# Nanobody design review: peptide methionine sulfoxide reductase

Target, a peptide methionine sulfoxide reductase from Alphaproteobacteria (possibly a single domain): MSVKSPTAFEEALAQLNDGHQEGDFNGRRWGATVHRSKDGRRVWLLAEQLGGREIVSFNLYRTNDSGSVLMPCEMSSEKVVEFVLHFRPDA

Starting nanobody: QLQLVESGGGLVQAGGSLRLSCTASGSTDYSGWFRQGPGKEREFVAVIFSDDGKAYYVDSVKGRFTISRDNAKNTLYLQMNSLKSEDTAVYYCAAMQTVYGRLHMYWGKGTRVTVSS

Folding the sequences together gives this model.
């Protein structure tokens, strides 16, 4: 998926700090780890449902035209977007 | 298909140390450890990213556990020091691999760690 300008997804993802954080998604407790490359062009996310077996994971590659390419791990892009938009890390 | 084989689990007294290993059959984008204690839910322990070697940990193991990789051997390690009874669990190796532009996640079968007091 390639995007030419910032989206709600990109804005929500930017609010997630690097590192492992716990929070809420869809009424359930989740942990999420975000890692960004030094040049800012790659973002990795690995998230796991606490008390369950669900995983959300993806790589994101930023393009020169301010767009991005989302590469989900064996799941739909919609699942990844929903997670990033609605995951609420603890304060 | 990426194969992950864990080893190094065993019985250890509280305060002791163990080193877990996970040998992968190929390179990975990132890899890490999860654990599941008796009667408990699986939890994240640690992950290390291949691009720069940055590692992240669950708070309960920070300062006691160190995740590392030997890239030449495609082997992931977890050094566990100052072990506590609550560290008793089956430890699972997990890895993420990009293959021809597709991202796949793989799990090992686990290695048992028992910490006695």
């Amino acid at each position: 998926m390639s995007v030419k300008s910032p989206t709600a997804f990109e804005e929500a993802l930017a609010q997630l700090n690097d590192g492992h954080q716990e929070g809420d998604f869809n009424g359930r407790r989740w942990g999420a780890t975000v890692h960004r490359s030094k040049d800012g062009r790659r973002v990795w996310l690995l998230a796991e449902q606490l008390g369950g077996r669900e995983i959300v994971s993806f790589n994101l590659y930023r393009t020169n035209d301010s767009g991005s390419v989302l590469m989900p791990c064996e799941m739909s892009s919609e699942k990844v977007v929903e997670f990033v938009l609605h995951f609420r890390p603890d304060a | 298909q990426l194969q992950l084989v864990e080893s190094g689990g065993g019985l250890v007294q509280a305060g002791g140390s163990l080193r877990l290993s996970c040998t992968a059959s190929g390179s990975t984008d990132y890899s890490g450890w999860f654990r599941q204690g008796p009667g408990k839910e699986r939890e994240f322990v640690a992950v290390i990213f291949s691009d720069d070697g940055k590692a992240y940990y669950v708070d309960s193991v920070k300062g006691r556990f160190t995740i590392s990789r030997d890239n030449a051997k495609n082997t992931l390690y977890l050094q566990m020091n100052s072990l506590k009874s609550e560290d008793t669990a089956v430890y699972y190796c997990a890895a993420m691999q990009t293959v021809y532009g597709r991202l796949h996640m793989y799990w090992g079968k686990g290695t048992r760690v028992t910490v006695s007091s």

The site is a set of target strands and their neighbouring loops. The strands present Thr33, His35, Trp44, Leu46, Ser57 and Asn59, while Cys73 and Glu74 sit in a loop. In the starting design, the binder's CDR2 region covers target His35, CDR1 lies over target Trp44 and Leu46, and CDR3 reaches target Cys73. Binder framework residues meet target Glu48 and the loop beyond it.

Numbering is sequential along each chain and follows no antibody scheme. All structures and binding effects described here are computed, not measured. Each variant is built on and compared with the baseline, meaning the best design up to that point.

## CDR3 and the target's Cys73 loop

Met96→Gln + His104→Ser, both in the binder's CDR3, improves predicted binding. Gln96 stays against target Cys73 and adds a hydrogen bond to target Ser57. Ser104 still touches target Glu74, though without the histidine's hydrogen bond. Elsewhere, binder Met105 gains contact with target Leu46, and binder Asp29 loses its bond to target Asn59. Neither replacement can be credited alone, and both enter the baseline.

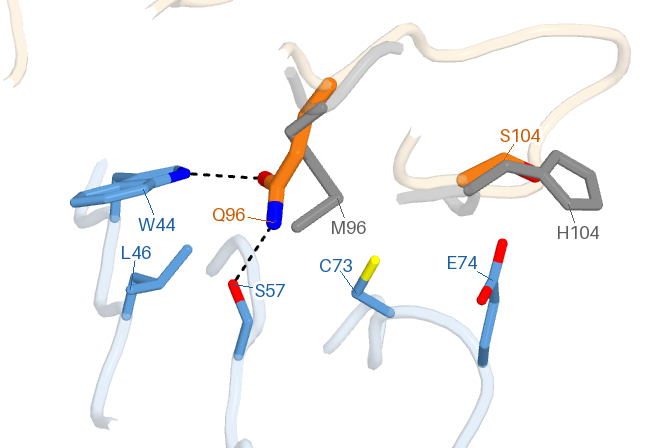
Met96→Gln + His104→Ser beside target Ser57, Cys73 and Glu74, with old side chains gray, new ones orange and target residues blue. Dashes in these pictures mark polar contacts in a single prediction; the text counts only contacts that most of the models share.

With Met105→Gln, near the end of CDR3, the design ranks lower. The backbone hydrogen bond to target Glu74 survives, but the side chain no longer rests on target Leu46. A polar amide is probably a poorer partner than methionine for this nonpolar surface, and Met105 stays.

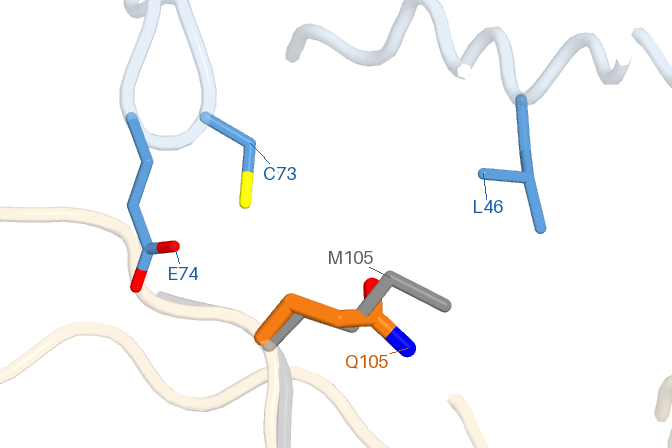
Met105→Gln with target Leu46, Cys73 and Glu74.

## The CDR2 region and target His35

Tyr56→Arg, just past CDR2, makes the nanobody far less likely to bind, by the model. The tyrosine lies across target Gly19, Thr33 and His35 and hydrogen-bonds to the histidine. Arginine reaches Gly19 and Thr33 but leaves His35, as does binder Lys54. A flexible, charged chain seems unable to stand in for the flat ring and its hydroxyl.

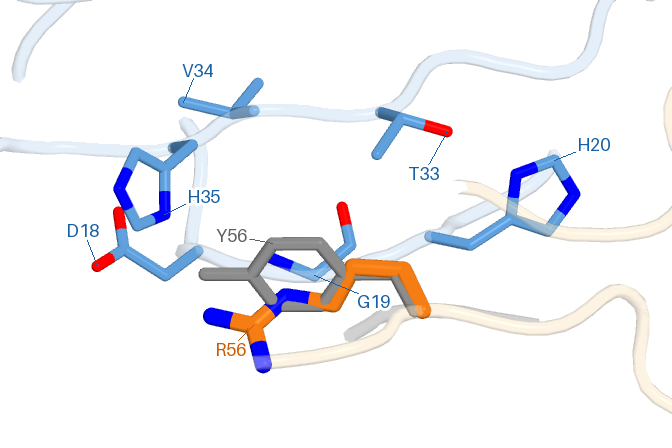
Tyr56→Arg near target Gly19, Thr33 and His35.

The binder pair Val47→Tyr + Phe49→Tyr ranks far lower. Val47 only grazes target Thr33, whereas Tyr47 extends to target Trp44 and Leu46. Tyr49 keeps target His35 but exchanges Trp44 for a hydrogen bond to target Arg42, and binder Asp51 loses its bond to His35. The added bulk may disturb the seating of CDR2, although the two effects cannot be separated.

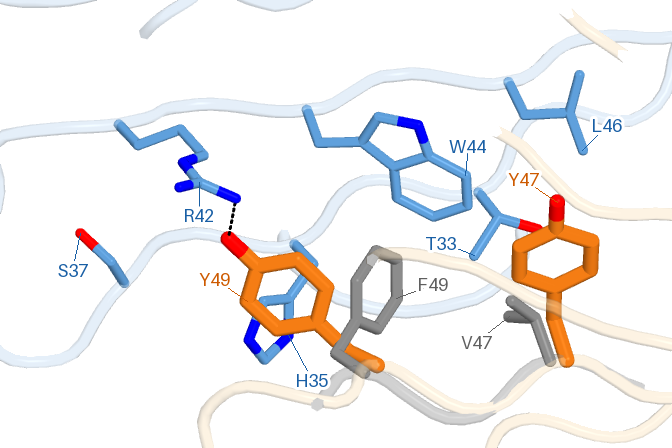
Val47→Tyr + Phe49→Tyr among target Thr33, His35, Arg42, Trp44 and Leu46.

Predicted binding is greatly reduced by Tyr56→Lys in the binder. The model cannot place this variant reliably, so there are no new contacts to interpret. Lysine lacks both the ring and the hydroxyl that tyrosine offers target His35, which is a plausible cause.

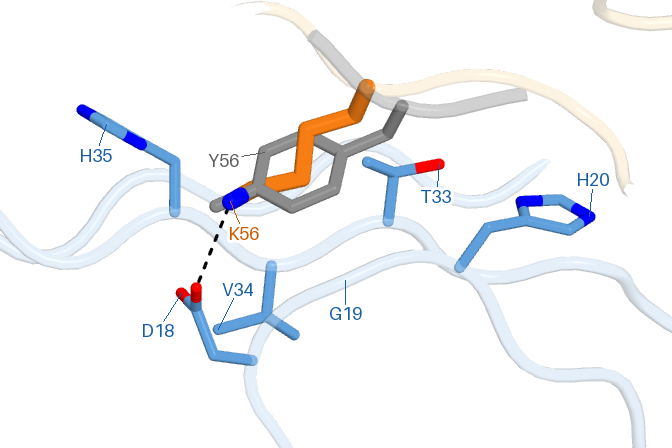
Tyr56→Lys and target Gly19, Thr33 and His35.

Tyr56→Leu at the same position also ranks far below the baseline. Leucine touches target Gly19 and Thr33 but neither contacts nor bonds to target His35. New hydrogen bonds from binder Tyr30 to target Arg42 and Asn59 do not compensate. Since leucine is neutral, losing His35 fits the results here better than added charge does. The baseline keeps Tyr56.

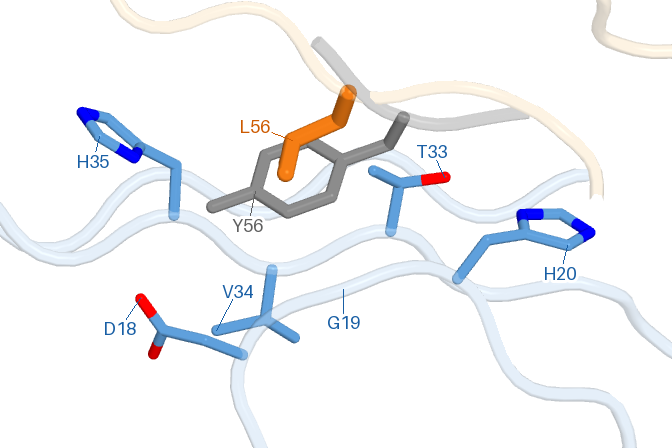
Tyr56→Leu alongside target Gly19, Thr33 and His35.

## The CDRs around target Trp44 and Asn59

Leu103→Ala in CDR3 ranks higher and joins the baseline. Leucine spreads over target Phe58, Asn59, Met71 and Cys73, while alanine touches only Cys73. Other contacts form, however: binder Thr98 bonds to target Asn59, binder Arg42 bonds to the backbone of target Arg53, and binder Phe34 meets target Ile55. The smaller side chain may let the surrounding interface settle more comfortably.

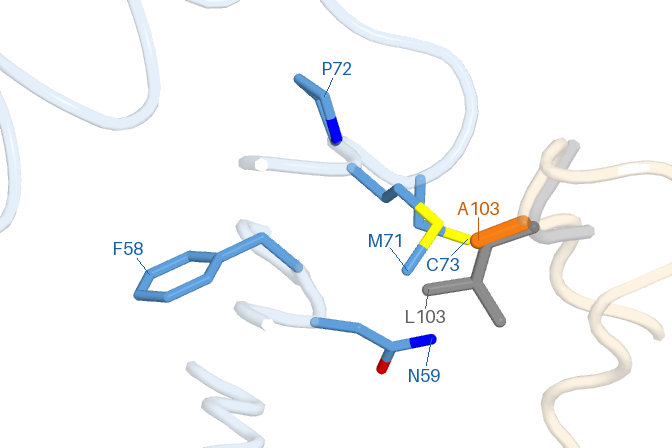
Leu103→Ala with target Phe58, Asn59, Met71 and Cys73.

Asp29→Arg in CDR1 sharply reduces predicted binding. The aspartate only brushes target Trp44 and Asn59. Arginine finds a hydrogen bond to target Tyr61 but brings its positive charge close to target Arg42. Binder Gln96 and Thr98 also lose their respective bonds to target Ser57 and Asn59. Repulsion is a likely cause, showing how a lightly engaged position can still be sensitive to charge.

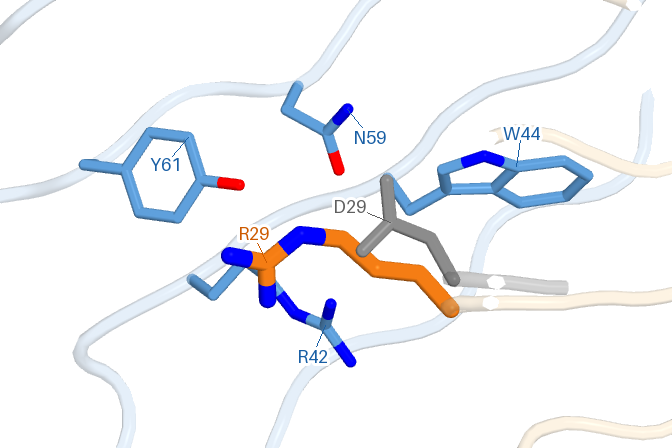
Asp29→Arg near target Arg42, Trp44, Asn59 and Tyr61.

Tyr30→His + Asp52→Arg, in CDR1 and CDR2, is much less likely to bind, by the model. Tyr30 leans on target Leu46 and bonds to target Ser57, whereas histidine hardly reaches the surface. Arg52 gives up the aspartate's bond to target His35 and makes only glancing contact with target Lys38, itself positive. Either replacement, or both, could account for the drop.

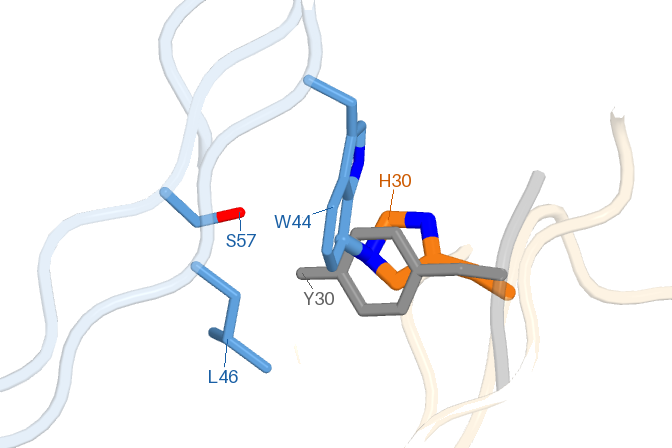
Tyr30→His with target Trp44, Leu46 and Ser57.

Predicted binding is essentially unchanged by Tyr30→Phe in the binder. Removing the hydroxyl removes the bond to target Ser57, but the ring stays on target Leu46 and also meets target Trp44. That bond appears dispensable as long as the ring remains well seated. The baseline retains Tyr30.

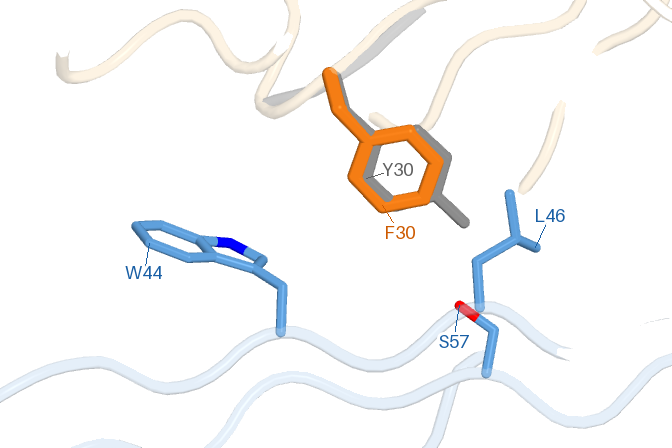
Tyr30→Phe beside target Trp44, Leu46 and Ser57.

Phe49→Gly in CDR2 ranks far lower. In the baseline, the phenyl ring sits against target His35 and Trp44, and with glycine no dependable arrangement of the complex emerges. Glycine removes the aromatic surface and makes the backbone more flexible, either of which could undermine this patch.

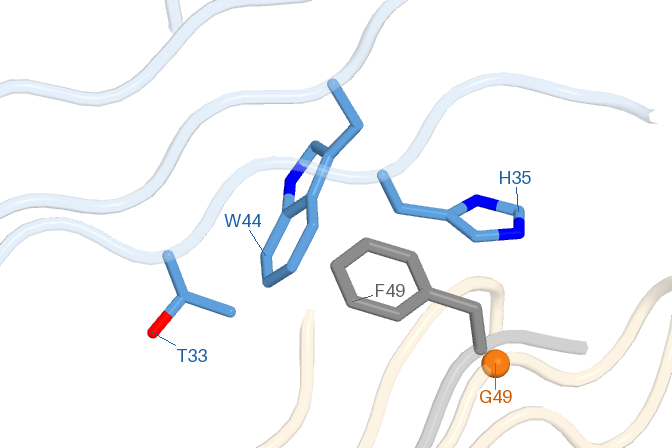
Phe49→Gly and target Thr33, His35 and Trp44.

Combining Tyr56→His + Ala103→Met in the binder greatly reduces predicted binding. His56 keeps target Gly19 and Thr33 but, despite its ring, misses target His35. Met103 extends beyond target Cys73 to Phe58, Asn59, Met71 and Pro72, while binder Gln96 and Thr98 lose bonds to target Ser57 and Asn59. The result fits both the earlier Tyr56 losses and crowding at 103, without isolating either.

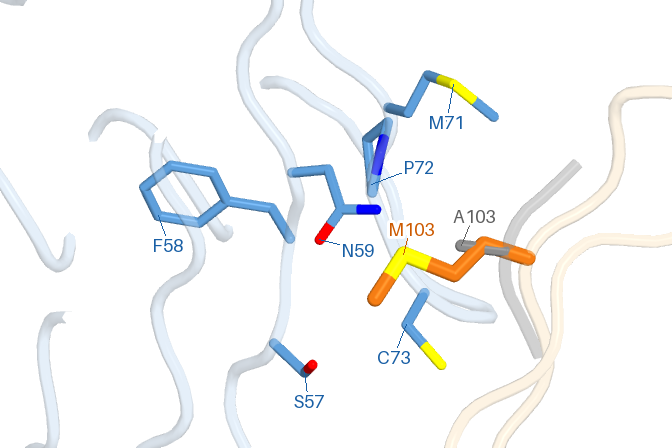
Ala103→Met among target Phe58, Asn59, Met71, Pro72 and Cys73.

Gln96→Met, which returns this CDR3 position to its starting residue, is more likely to bind, by the model, and becomes the baseline. Glutamine's hydrogen bonds to target Ser57 and Asn59 give way to close contact with target Phe58, Asn59 and Cys73. Binder Asp29 also gains bonds to target Trp44 and Asn59. Methionine may be covering surface vacated by binder Leu103, so its advantage could depend on Ala103.

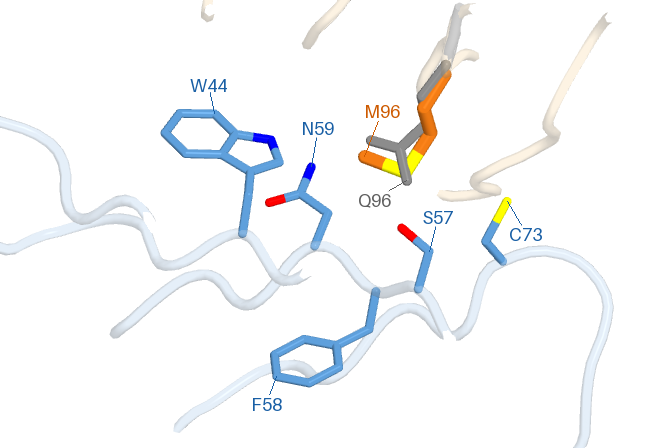
Gln96→Met with target Ser57, Phe58, Asn59 and Cys73.

Met96→Gln + Tyr100→Gly, both in CDR3, ranks lower. Gln96 trades the methionine's contacts for bonds to target Ser57 and Asn59, and binder Asp29 lets go of target Trp44 and Asn59. Neither tyrosine nor glycine at 100 touches the target consistently. Undoing the previous gain could explain the decline, leaving the effect of Gly100 unknown.

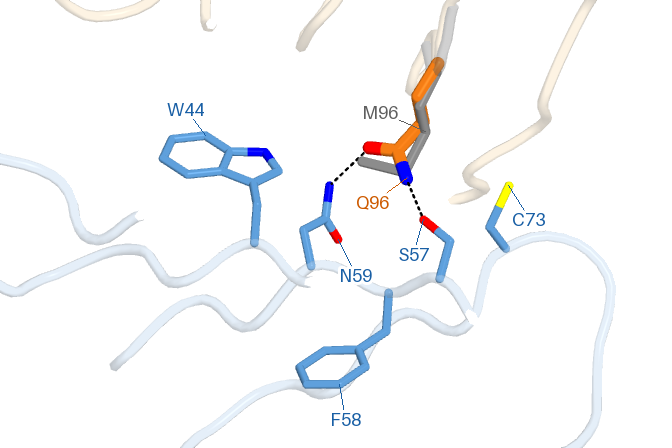
Met96→Gln near target Trp44, Ser57, Phe58, Asn59 and Cys73.

With Asp51→Thr in CDR2, predicted binding is reduced. Threonine remains against target Trp44 but loses the hydrogen bond to target His35, and binder Asp29 no longer rests on Trp44. A carboxylate probably suits the histidine better than a short, neutral hydroxyl group does, so Asp51 stays.

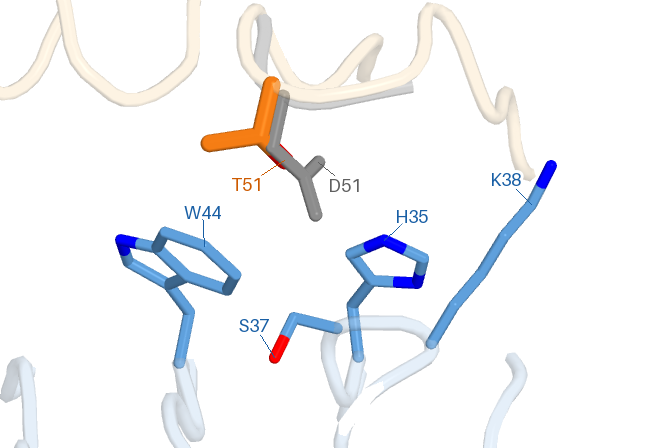
Asp51→Thr beside target His35, Ser37, Lys38 and Trp44.

Ser31→Met + Met96→Gln leaves the nanobody less likely to bind, by the model. Position 31, in CDR1, has no consistent target contact with either side chain. Gln96 again bonds to target Ser57 and Asn59 instead of covering target Phe58 and Cys73, and binder Asp29 loses its hydrogen bonds. The contacts say nothing about Met31, and the baseline keeps Ser31 and Met96.

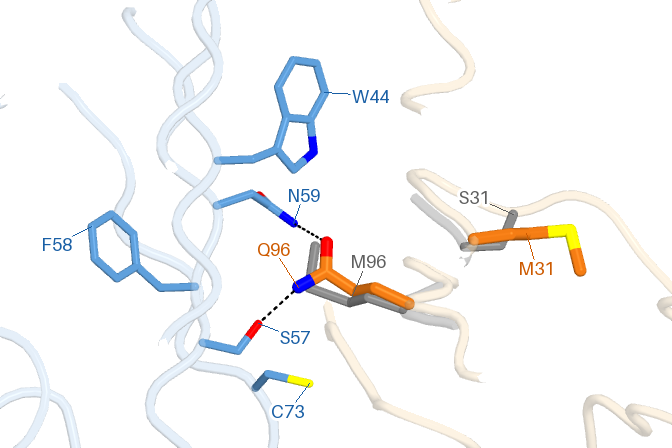
Ser31→Met + Met96→Gln with target Trp44, Ser57, Phe58, Asn59 and Cys73.

## The end of CDR3 and target Glu74

Ser104→Tyr in CDR3 ranks about level with the baseline, which keeps serine. Both side chains lie against target Glu74, and the larger ring picks up no new partner. Size alone appears to matter little at this position.

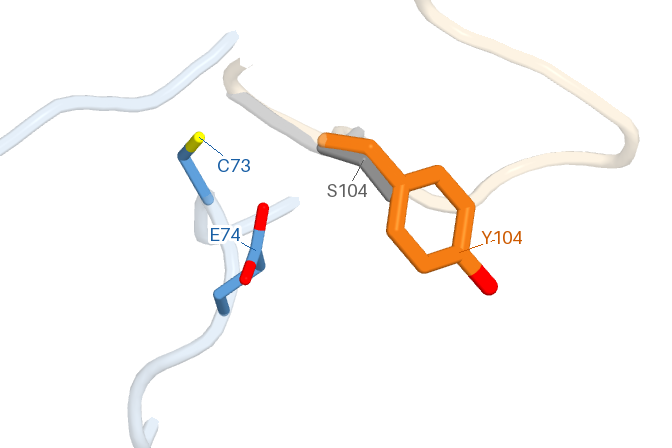
Ser104→Tyr next to target Cys73 and Glu74.

Met105→Lys in the binder reduces predicted binding. The backbone bond to target Glu74 persists, but the methionine's contact, here with target Cys73, disappears. Binder Ser104 also leaves Glu74, and binder Asp29 loses its bond to target Asn59. As with glutamine, a polar tip seems ill suited to this spot.

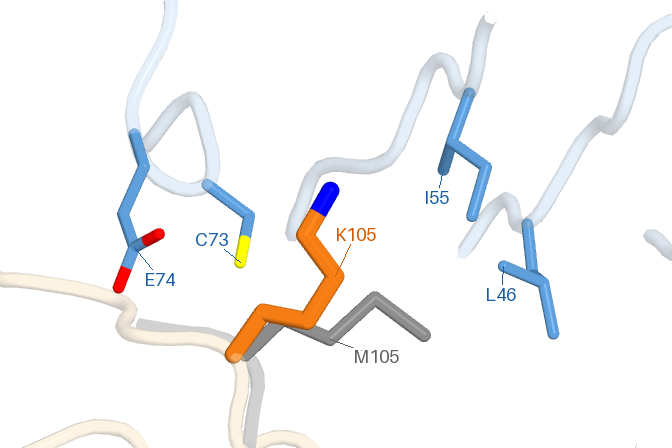
Met105→Lys with target Leu46, Ile55, Cys73 and Glu74.

Phe49→Trp + Ala103→Val, in CDR2 and CDR3, ranks far lower. Trp49 keeps target Thr33, His35 and Trp44, while Val103 keeps target Met71 and Cys73 and adds a backbone-to-backbone bond with target Glu74. Binder Asp29 and Met96 lose contact surface with target Trp44 and Asn59, respectively. These modest shifts do not explain so large a drop, though extra bulk at either position may contribute.

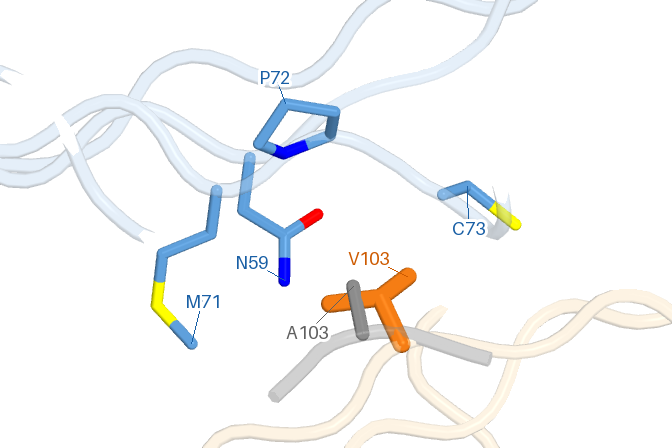
Ala103→Val near target Asn59, Met71, Pro72 and Cys73.

## The whole interface

The best design overall: QLQLVESGGGLVQAGGSLRLSCTASGSTDYSGWFRQGPGKEREFVAVIFSDDGKAYYVDSVKGRFTISRDNAKNTLYLQMNSLKSEDTAVYYCAAMQTVYGRASMYWGKGTRVTVSS

It differs from the start by Leu103→Ala + His104→Ser, with position 96 back at methionine. It ranks far higher than the starting nanobody, and its interface is predicted with confidence.

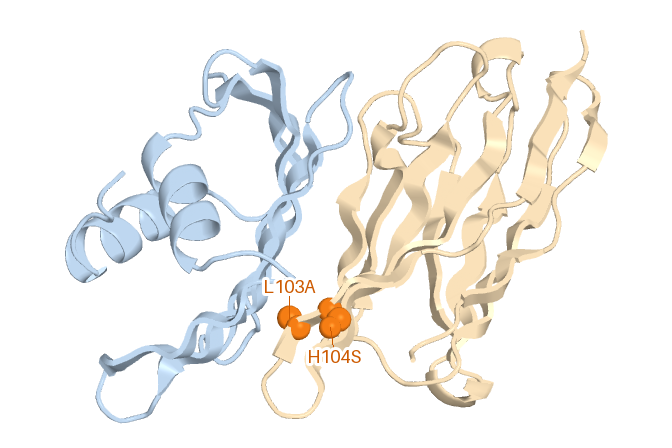
The final complex, with the target pale blue, the binder pale orange and the side chains that differ from the start as orange spheres.

The predictions favor a binder that surrounds target His35 with aromatic and acidic side chains. Binder Tyr56 supplies a ring and a hydrogen bond, Phe49 bridges to target Trp44, and Asp51 and Asp52 both bond to the histidine. Every variant altering Tyr56 or Phe49 ranks far lower, though some carry a second replacement. The evidence for Asp51 is direct, while Asp52 is varied only in a pair.

In CDR3, the favored combination is Met96 against target Phe58 and Cys73, a small Ala103, and a nonpolar Met105. Position 104 accepts serine or tyrosine. In CDR1, the model favors Asp29 and either tyrosine or phenylalanine at 30. Binder framework residues Phe34 and Phe44 cover target Leu46 and Glu48, but their contribution is untested.

For predicted binding, the things to avoid are arginine at binder position 29 near target Arg42, polar side chains at 105, and any replacement that gives up contact with target His35. Added bulk at binder positions 47, 49 and 103 also warrants caution, although much of that evidence comes from paired replacements.